The target is the DUF4878 domain-containing protein from Psychrobacter, in a sequence that may be only one domain of it: MNHLKKLAAIALLTPLFVACSNAPSESTVEGLIEAQYEQANSMMDDAMANAGNDEMAKAMSGMMEGMMPKLEGVENINCDTTEGDNTYMCTADITQTIAGTSRTNKTNFKVYQVNDEWVLGN
The binder is a 94-residue minibinder, and its starting sequence is: SLEEEIEEKKKKIKELKKQMKFLEQMLKIMEIQYRISVNLVKNSEDDDDESEEFFELLRRNHGRFIRFYLKMKLKLERKLEKVEKELKELEKEQ

Modelled complex:
């Protein structure tokens, strides 16, 4: 059997399955979770920009960075349909680190679509 | 000189107010991150001792930050009040 023929068949089915499915992609779900953690990073960047070269602000931000939980990874993303259109119940293995201690949890969350944008729910 | 002392106090007041504003921004950032991290643990399917220990670590670390915040806020407020009073007294001598 030819590897090129197998790859071509997979490629043809892949677009068809995506077209028939409204489920969010793994990269979309991963991006939504990453964006929550990036919100704090963005707010920190803005605060430091407003503080300029203030040495006390630099010291405080360094201490705070050591106290902030960090997202290490999002794996094994699965989303199933639920009640209502464009709403999915998802699970993922989410790894966080605080003060050098890491924990991976299989976490449940909703993902839904508003105006062609995916939104992370409760 | 009196004028130099007045300008020094005004500069210090501006510096303290910037530091207090930055401290309040730190509180907002930390509250957001804590809520996100806690929610991910609470919505976990895991119900084991390691999950409880990690949740307690999150809570304790947040408590450490809140105590630091309160201590720094009080310190900066007292410094600001002192410098503002000193400036007012200097301006009376003008």
């Amino acid at each position: 059997m030819n590897h090129l023929k197998k790859l071509a068949a997979i490629a043809l089915l892949t677009p068809l399955f995506v077209a028939c499915s409204n489920a969010p992609s793994e990269s979309t779900v991963e991006g939504l979770i990453e964006a929550q953690y990036e919100q704090a990073n963005s707010m920190m960047d803005d605060a430091m920009a407003n503080a300029g070269n203030d040495e006390m602000a630099k010291a405080m931000s360094g201490m705070m960075e050591g106290m902030m939980p960090k997202l290490e990874g999002v794996e094994n993303i699965n989303c199933d349909t639920t009640e209502g259109d464009n709403t999915y119940m998802c699970t993922a293995d989410i790894t966080q680190t605080i003060a050098g201690t890491s924990r991976t949890n299989k976490t449940n969350f909703k993902v839904y679509q508003v105006n062609d944008e995916w939104v992370l729910g409760n | 000189s009196l004028e130099e002392e007045i300008e020094e106090k005004k500069k210090k007041i501006k510096e303290l107010k910037k530091q207090m504003k930055f401290l309040e921004q730190m509180l907002k950032i930390m509250e957001i991150q804590y809520r996100i991290s806690v929610n991910l643990v609470k919505n976990s399917e895991d119900d084991d001792d390691e999950s409880e220990e990690f949740f307690e670590l999150l809570r304790r670390n947040h408590g450490r930050f809140i105590r630091f915040y309160l201590k720094m806020k009080l310190k900066l407020e007292r410094k600001l009040e002192k410098v503002e009073k000193e400036l007012k007294e200097l301006e009376k001598e003008q």

Where does the binder sit? Two long helices, joined by a short loop, lie against two kinds of surface. One is a greasy stretch of target helices rich in methionine: M43, M44, M48, M56, M60, M63, M64 and M67, with A40, A47 and Y37 nearby. The other is more polar, on the target's strands, where R103, N105, K106 and N108 offer charge and hydrogen bonds. The binder's helix 1 runs along the methionines and reaches Y37 and Q96. Its loop, around positions 44 to 46, meets the strands. Helix 2 starts near R103 and returns to M60, M63, M64 and M67.

Every structure here, and every gain, loss or tie, is a computer's estimate and not a laboratory result. Each variant is compared with the incumbent, the best design so far, which at first is the starting design.

What happens with F to M at position 22 and S to K at position 37, both on helix 1? Predicted binding is much weaker, so the incumbent stays. In the incumbent, F22 fills a pocket formed by A47, M48, A51, A57 and M60, while S37 touches P69 and hydrogen-bonds to Q96. The model places neither new side chain reliably, so the contacts can't say how the loss divides between the two swaps. One plausible reason is that a flexible methionine fills the phenylalanine's pocket less well.

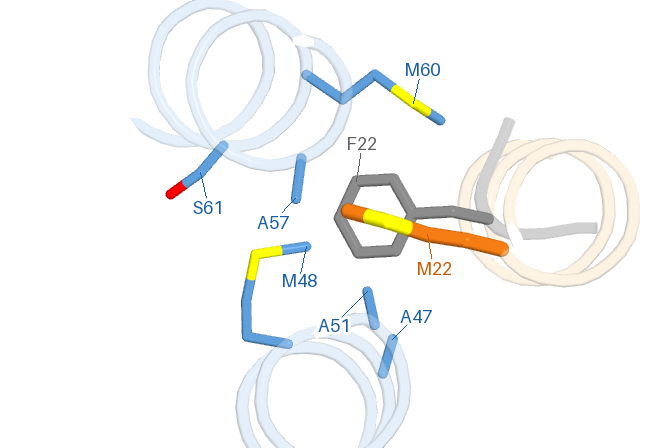
F to M at position 22, with A47, M48, A51, A57, M60 and S61 of the target; the old side chain is gray, the new one orange and the target's residues blue. In every panel, a dashed line is a polar contact in that particular model; the description keeps to bonds found in a majority of the models.

Now take I to Y at position 29, in the middle of helix 1, together with D to K at position 46, in the loop. How does the pair fare? It is predicted to destabilize the complex severely, and the incumbent is kept. I29 touches A40, M43, M44 and M64; Y29 keeps A40 and M44, loses M43 and M64, and meets M68. D46 forms a salt bridge with the target's R103 and hydrogen bonds with N105 and the backbone of K106, and K46 holds none of these. Lysine probably suits this spot badly because it is positive, like R103 and K106, but the pair doesn't show which swap costs more.

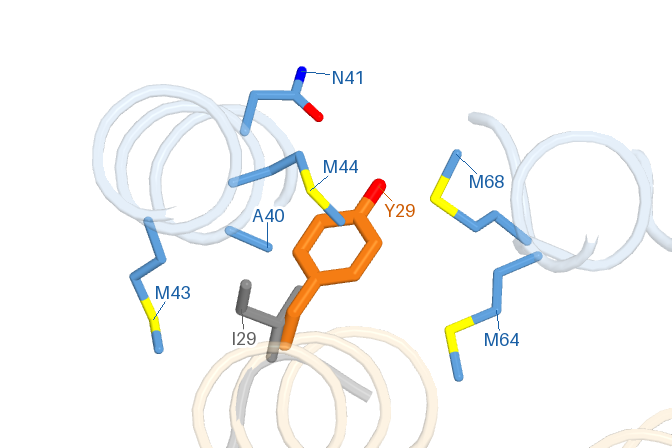
I to Y at position 29, beside A40, N41, M43, M44, M64 and M68 of the target.

What if Q becomes M at position 25, on helix 1 facing A47? Predicted binding drops sharply, and the variant is set aside. Yet M25 still touches A47, just as Q25 does. The differences lie elsewhere: Q33 loses Y37, D46 loses its salt bridge with R103, and L57 loses T101. Nothing at position 25 itself explains so large a fall.

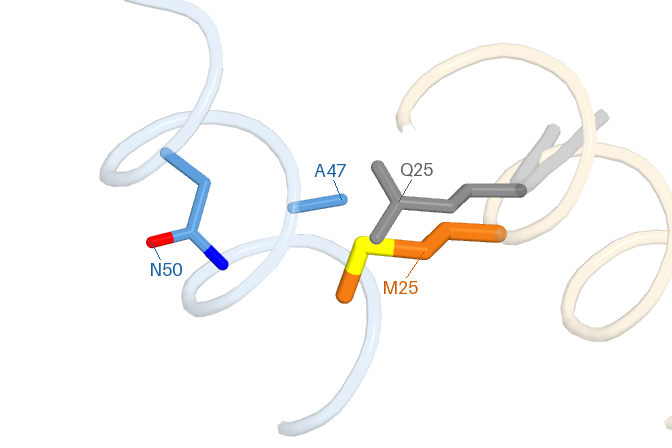
Q to M at position 25, next to A47 and N50 of the target.

Consider M to F at position 26, on helix 1 among the target's methionines. Is a ring welcome here? Predicted binding is far weaker, and the incumbent keeps M26. The old side chain touches M44, M60 and M64; F26 keeps all three and adds A47 and S61. Its neighbor F22, however, loses A47, M48 and M60. The likely reason is size: the bulky ring seems to claim space that F22 was using.

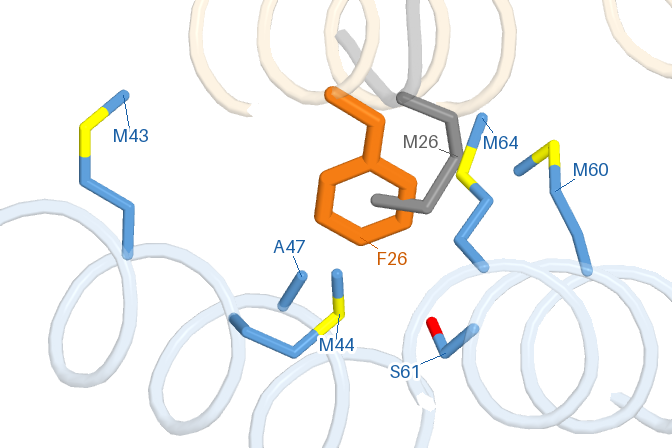
M to F at position 26, with M43, M44, A47, M60, S61 and M64 of the target.

And Q to H at position 33, on helix 1 near Y37? This swap, too, is predicted to destabilize the complex badly, so it isn't carried forward. H33 keeps the contacts of Q33 with Y37, A40 and P69, then adds M68 and a hydrogen bond to the backbone of P69. The only loss listed is distant, the hydrogen bond from D46 to N105. On contacts alone the variant looks no poorer, so the result remains unexplained.

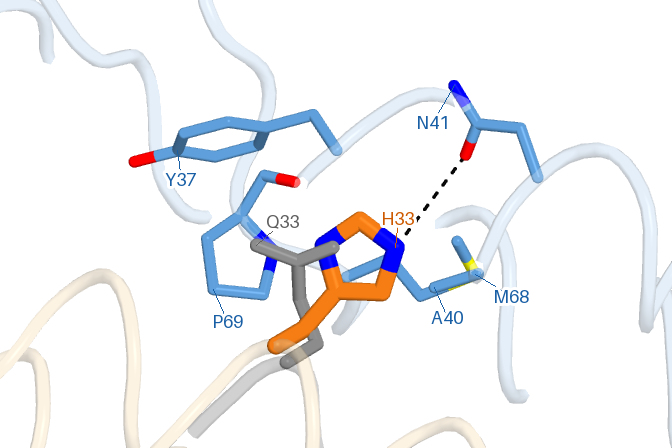
Q to H at position 33, near Y37, A40, N41, M68 and P69 of the target.

Let's move to helix 2, where F68 lies against M60 and M63. What does F to I do at position 68? Predicted binding is weaker, and F68 stays. I68 still reaches M63 but no longer M60, though M72 of the binder picks up M60 instead. Isoleucine is smaller than phenylalanine and has no aromatic face, which may leave these methionines less well covered.

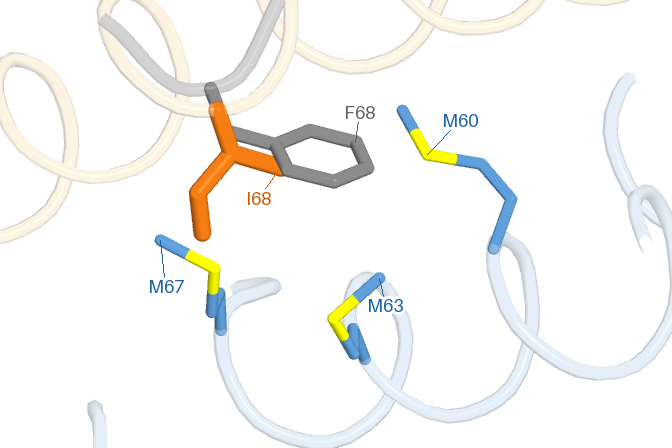
F to I at position 68, against M60, M63 and M67 of the target.

What about two modest swaps at once, L to M at position 23 on helix 1 and S to T at position 44 in the loop? Together they are predicted to weaken binding, and neither is adopted. M23 holds on to M60, as L23 does. T44 gives up N105, which S44 both touches and hydrogen-bonds, and turns to K106, bonding to its backbone. Further off, S37 loses its side-chain hydrogen bond to Q96. The changed loop contacts may contribute, but the pair can't be separated.

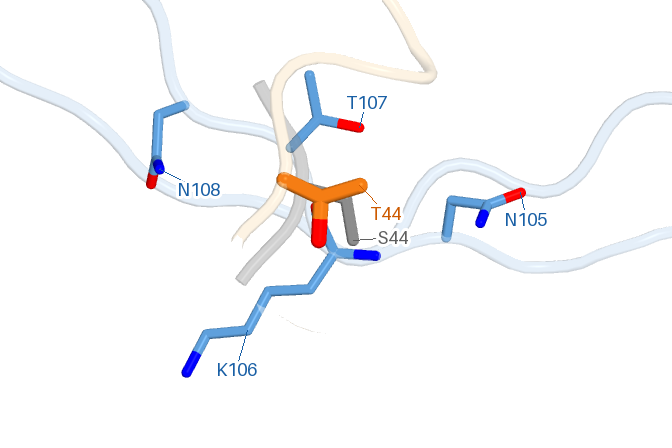
S to T at position 44, with N105, K106, T107 and N108 of the target.

Position 46 in the loop comes up again, this time with D to E, which keeps the negative charge. Does the charge alone suffice? Predicted binding is weaker, so D46 remains. E46 keeps the hydrogen bond to the backbone of K106 and touches that residue, but loses the salt bridge with R103 and the hydrogen bond to N105. The extra length of glutamate probably upsets a fit that the shorter aspartate makes.

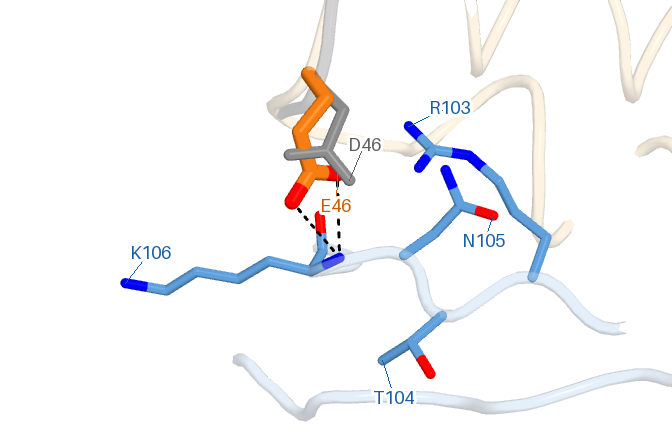
D to E at position 46, facing R103, T104, N105 and K106 of the target.

Next come I to Y at position 32, on helix 1 beside M43, and F to Q at position 54, near the start of helix 2 by the strands. What do they do as a pair? They are predicted to stabilize the complex, and both are carried forward in a new incumbent. I32 touches only M43; Y32 reaches Q39, A40 and M43 and hydrogen-bonds to the backbone of Q36. F54 rests on Q96, I98, T101 and R103, whereas Q54 keeps only R103 and gains a hydrogen bond to N105. Around them, E53 gains a salt bridge with R103 while D46 and D48 lose theirs. Tyrosine's mix of ring and hydroxyl, and glutamine's polarity, plausibly suit their surroundings, but the credit can't be divided.

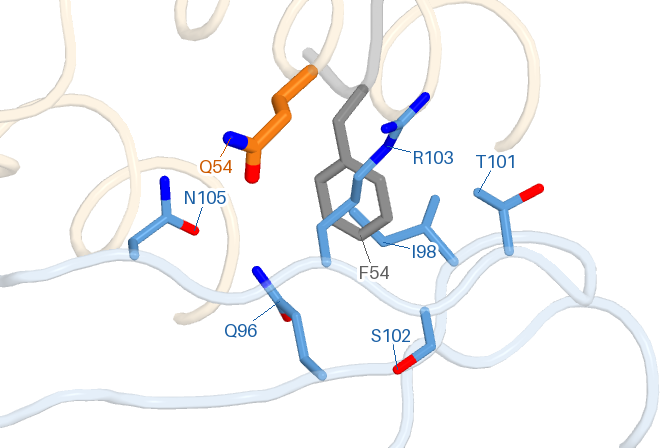
F to Q at position 54, with Q96, I98, T101, S102, R103 and N105 of the target.

On this new incumbent, what follows from K to Q at position 18 and I to R at position 36, both on helix 1? Predicted binding is much weaker, and the incumbent stands. Position 18 has only a faint contact with N50 before and after. I36 touches Q36 and Y37 of the target, and so does R36, but Q33 loses Y37 and S37 loses P69. A charged arginine may be a poor replacement for a greasy side chain here, though the two swaps were tried only together.

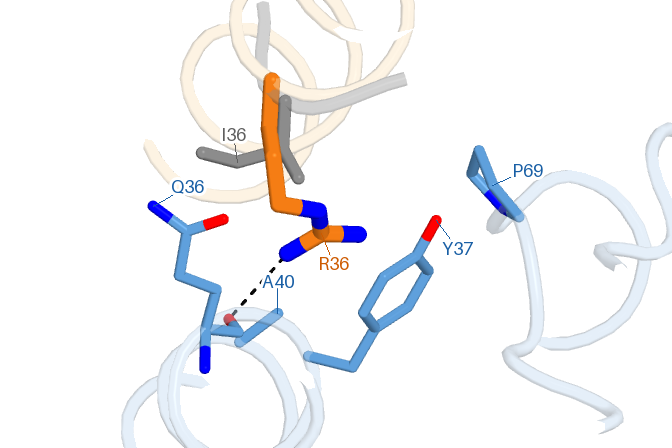
I to R at position 36, beside Q36, Y37, A40 and P69 of the target.

Suppose position 36 stays greasy and merely changes shape, I to L. Does that matter? Predicted binding is about the same, and the incumbent keeps I36. L36 meets the same Q36 and Y37. Nearby, L40 trades Y37 for N105, and Y32 loses M43. Two hydrophobic side chains of equal size seem to be interchangeable here.

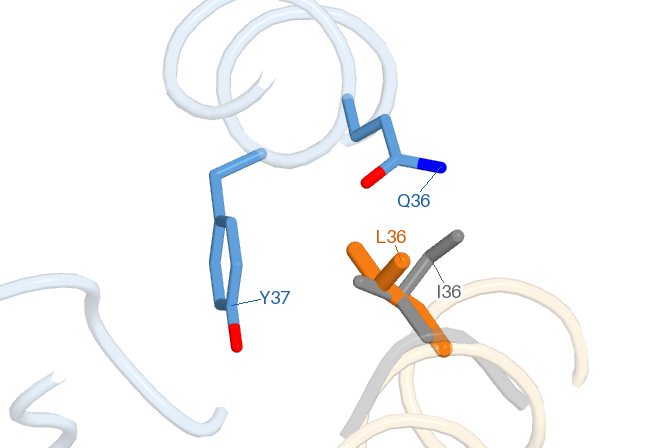
I to L at position 36, next to Q36 and Y37 of the target.

How do Q to T at position 19, near one end of helix 1, and V to Q at position 41, near its other end, perform together? The variant is predicted to bind less well, and neither swap is kept. Q19 hydrogen-bonds to D54 and lies against D54 and M56; T19 keeps the bond and M56 but covers less of D54. V41 has only slight contact with Q96 and N105, and Q41 keeps just the latter. S37 also loses P69. Threonine's shorter reach may be part of the cost, but the pair leaves that open.

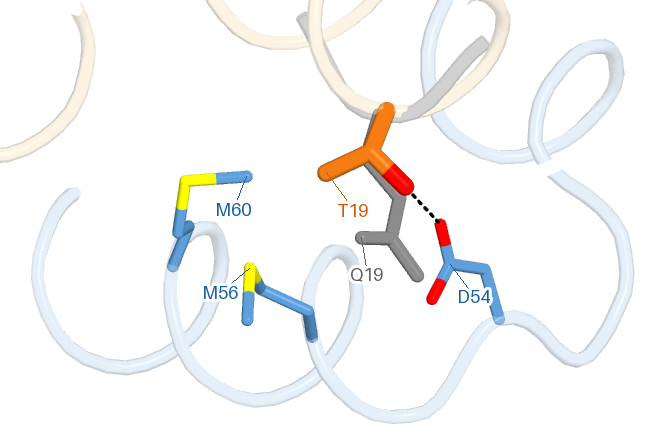
Q to T at position 19, with D54, M56 and M60 of the target.

Position 26 returns, now with M to L. What does a branched side chain do among the methionines? Predicted binding is stronger, and L26 joins the incumbent. In this incumbent M26 touches only M64, while L26 touches M44, M60 and M64. S37 also regains a backbone hydrogen bond to Q96, and R64 on helix 2 meets M67. Compact, greasy leucine probably fills this space without the bulk of phenylalanine.

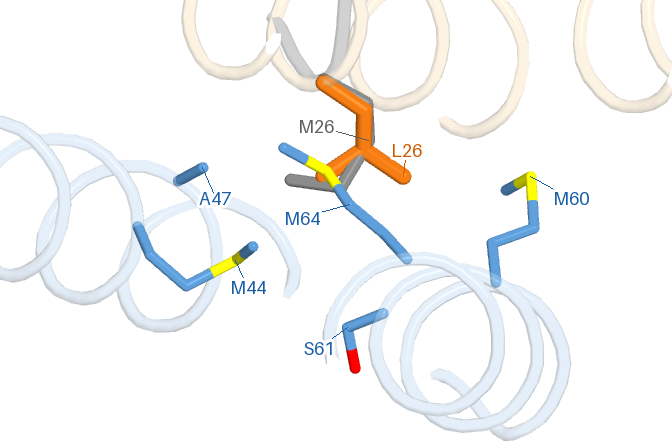
M to L at position 26, among M44, A47, M60, S61 and M64 of the target.

E15, on helix 1, sits close to the target's D54, and both are negative. Does it help to remove that charge, with E to N at position 15, alongside S to N at position 51 on helix 2? Predicted binding is essentially unchanged, so the incumbent stays. N15 makes no lasting contact with the target, and N51 only grazes N105, where S51 had no lasting contact. The repulsion between E15 and D54 may be too weak to matter much, though a second swap could mask a small effect.

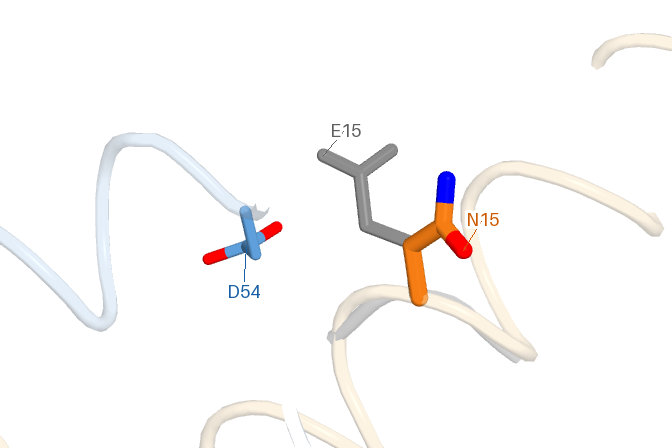
E to N at position 15, near D54 of the target.

What if E15 becomes D, keeping its charge, while L becomes H at position 26? The pair is predicted to destabilize the complex strongly, and it goes no further. D15 has no lasting contact. H26 keeps M44 and M64, loses M60, and gains S61 with a hydrogen bond. I29 also loses A40, and S37 its backbone bond to Q96. A polar ring is probably a poor match for the methionines, and one new hydrogen bond doesn't appear to make up for it.

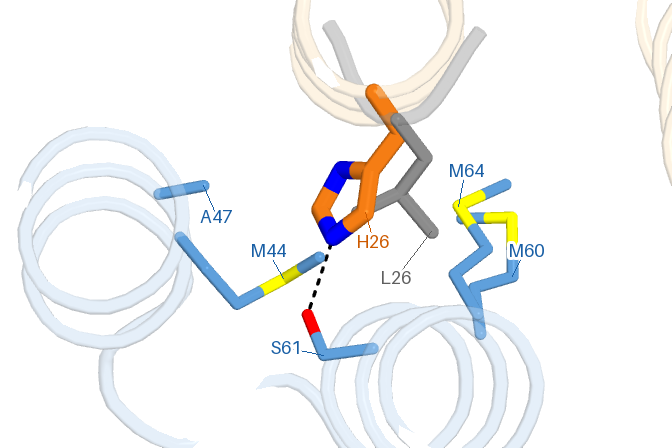
L to H at position 26, with M44, A47, M60, S61 and M64 of the target.

Back at position 33, how does Q to V compare? Predicted binding is level with the incumbent, which is retained. V33 still touches M68 and P69 but no longer Y37, as might be expected of a shorter side chain. I29 loses A40 and M68, and S37 loses its backbone bond to Q96. Why these losses cost nothing overall, the contacts don't say.

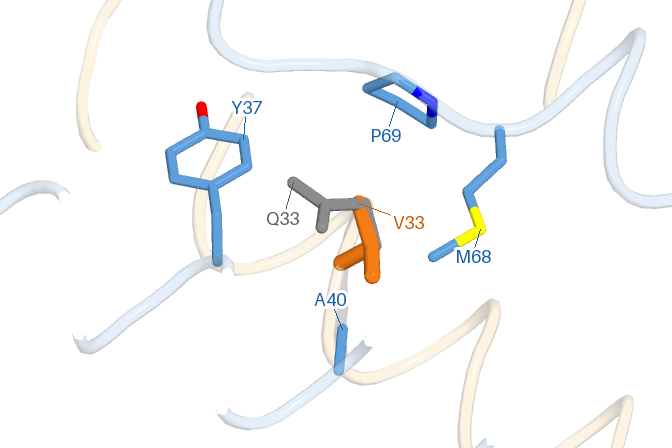
Q to V at position 33, by Y37, A40, M68 and P69 of the target.

Finally, E45 in the loop forms a salt bridge with K106 and a hydrogen bond to N108. What does E to F at position 45 do? It makes no clear difference to predicted binding, and E45 stays. F45 gives up both of those interactions but keeps the backbone pairing with K106, still touches K106 and N108, and adds T91. The new hydrophobic contact may roughly offset the lost polar ones.

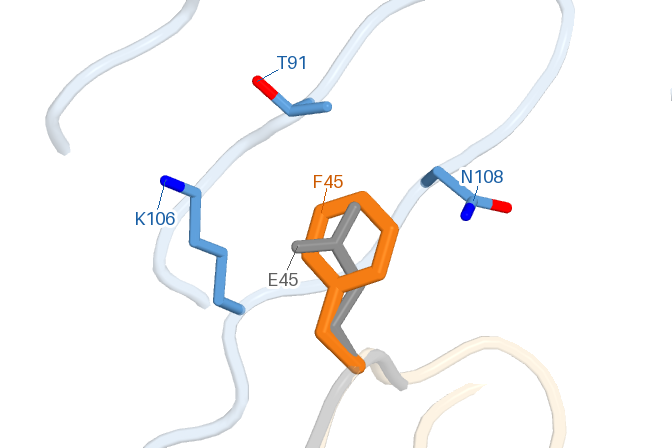
E to F at position 45, against T91, K106 and N108 of the target.

So the best design is the start with three swaps: I to Y at position 32, F to Q at position 54 and M to L at position 26. It is predicted to bind more strongly than the start, and its sequence is: SLEEEIEEKKKKIKELKKQMKFLEQLLKIMEYQYRISVNLVKNSEDDDDESEEQFELLRRNHGRFIRFYLKMKLKLERKLEKVEKELKELEKEQ

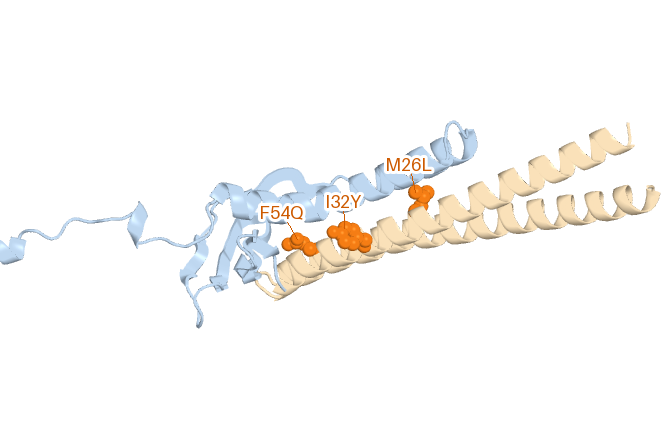
The whole final complex, with the target pale blue, the binder pale orange and the side chains that differ from the start shown as orange spheres.

What, then, does this target want from a binder? Along the methionine-rich helices, the predictions favor greasy side chains of the right size. Position 26 is the clearest case: leucine does best, phenylalanine is far worse, and histidine is far worse in a pair. Phenylalanine is favored over isoleucine at 68, and probably over methionine at 22, where the evidence comes from a double swap. Position 36 accepts isoleucine or leucine, while arginine there belongs to a pair that fails badly.

Near the strands, the needs are polar. Aspartate at 46 is favored over glutamate, and lysine, tried only in a pair, looks like a poor choice beside R103 and K106. Glutamine at 54 and tyrosine at 32 are favored together, with their separate shares unknown. Position 45 tolerates either glutamate or phenylalanine.

Some choices are best respected without a tidy reason. Glutamine at 25 is strongly favored over methionine, and at 33 glutamine or valine is favored over histidine, although the contacts explain neither preference. That is a lesson too: a variant can keep its contacts, or even add some, and still be predicted to bind less well. What to avoid, then, is excess bulk or polarity among the methionines, positive charge at position 46, and trust in contact lists alone.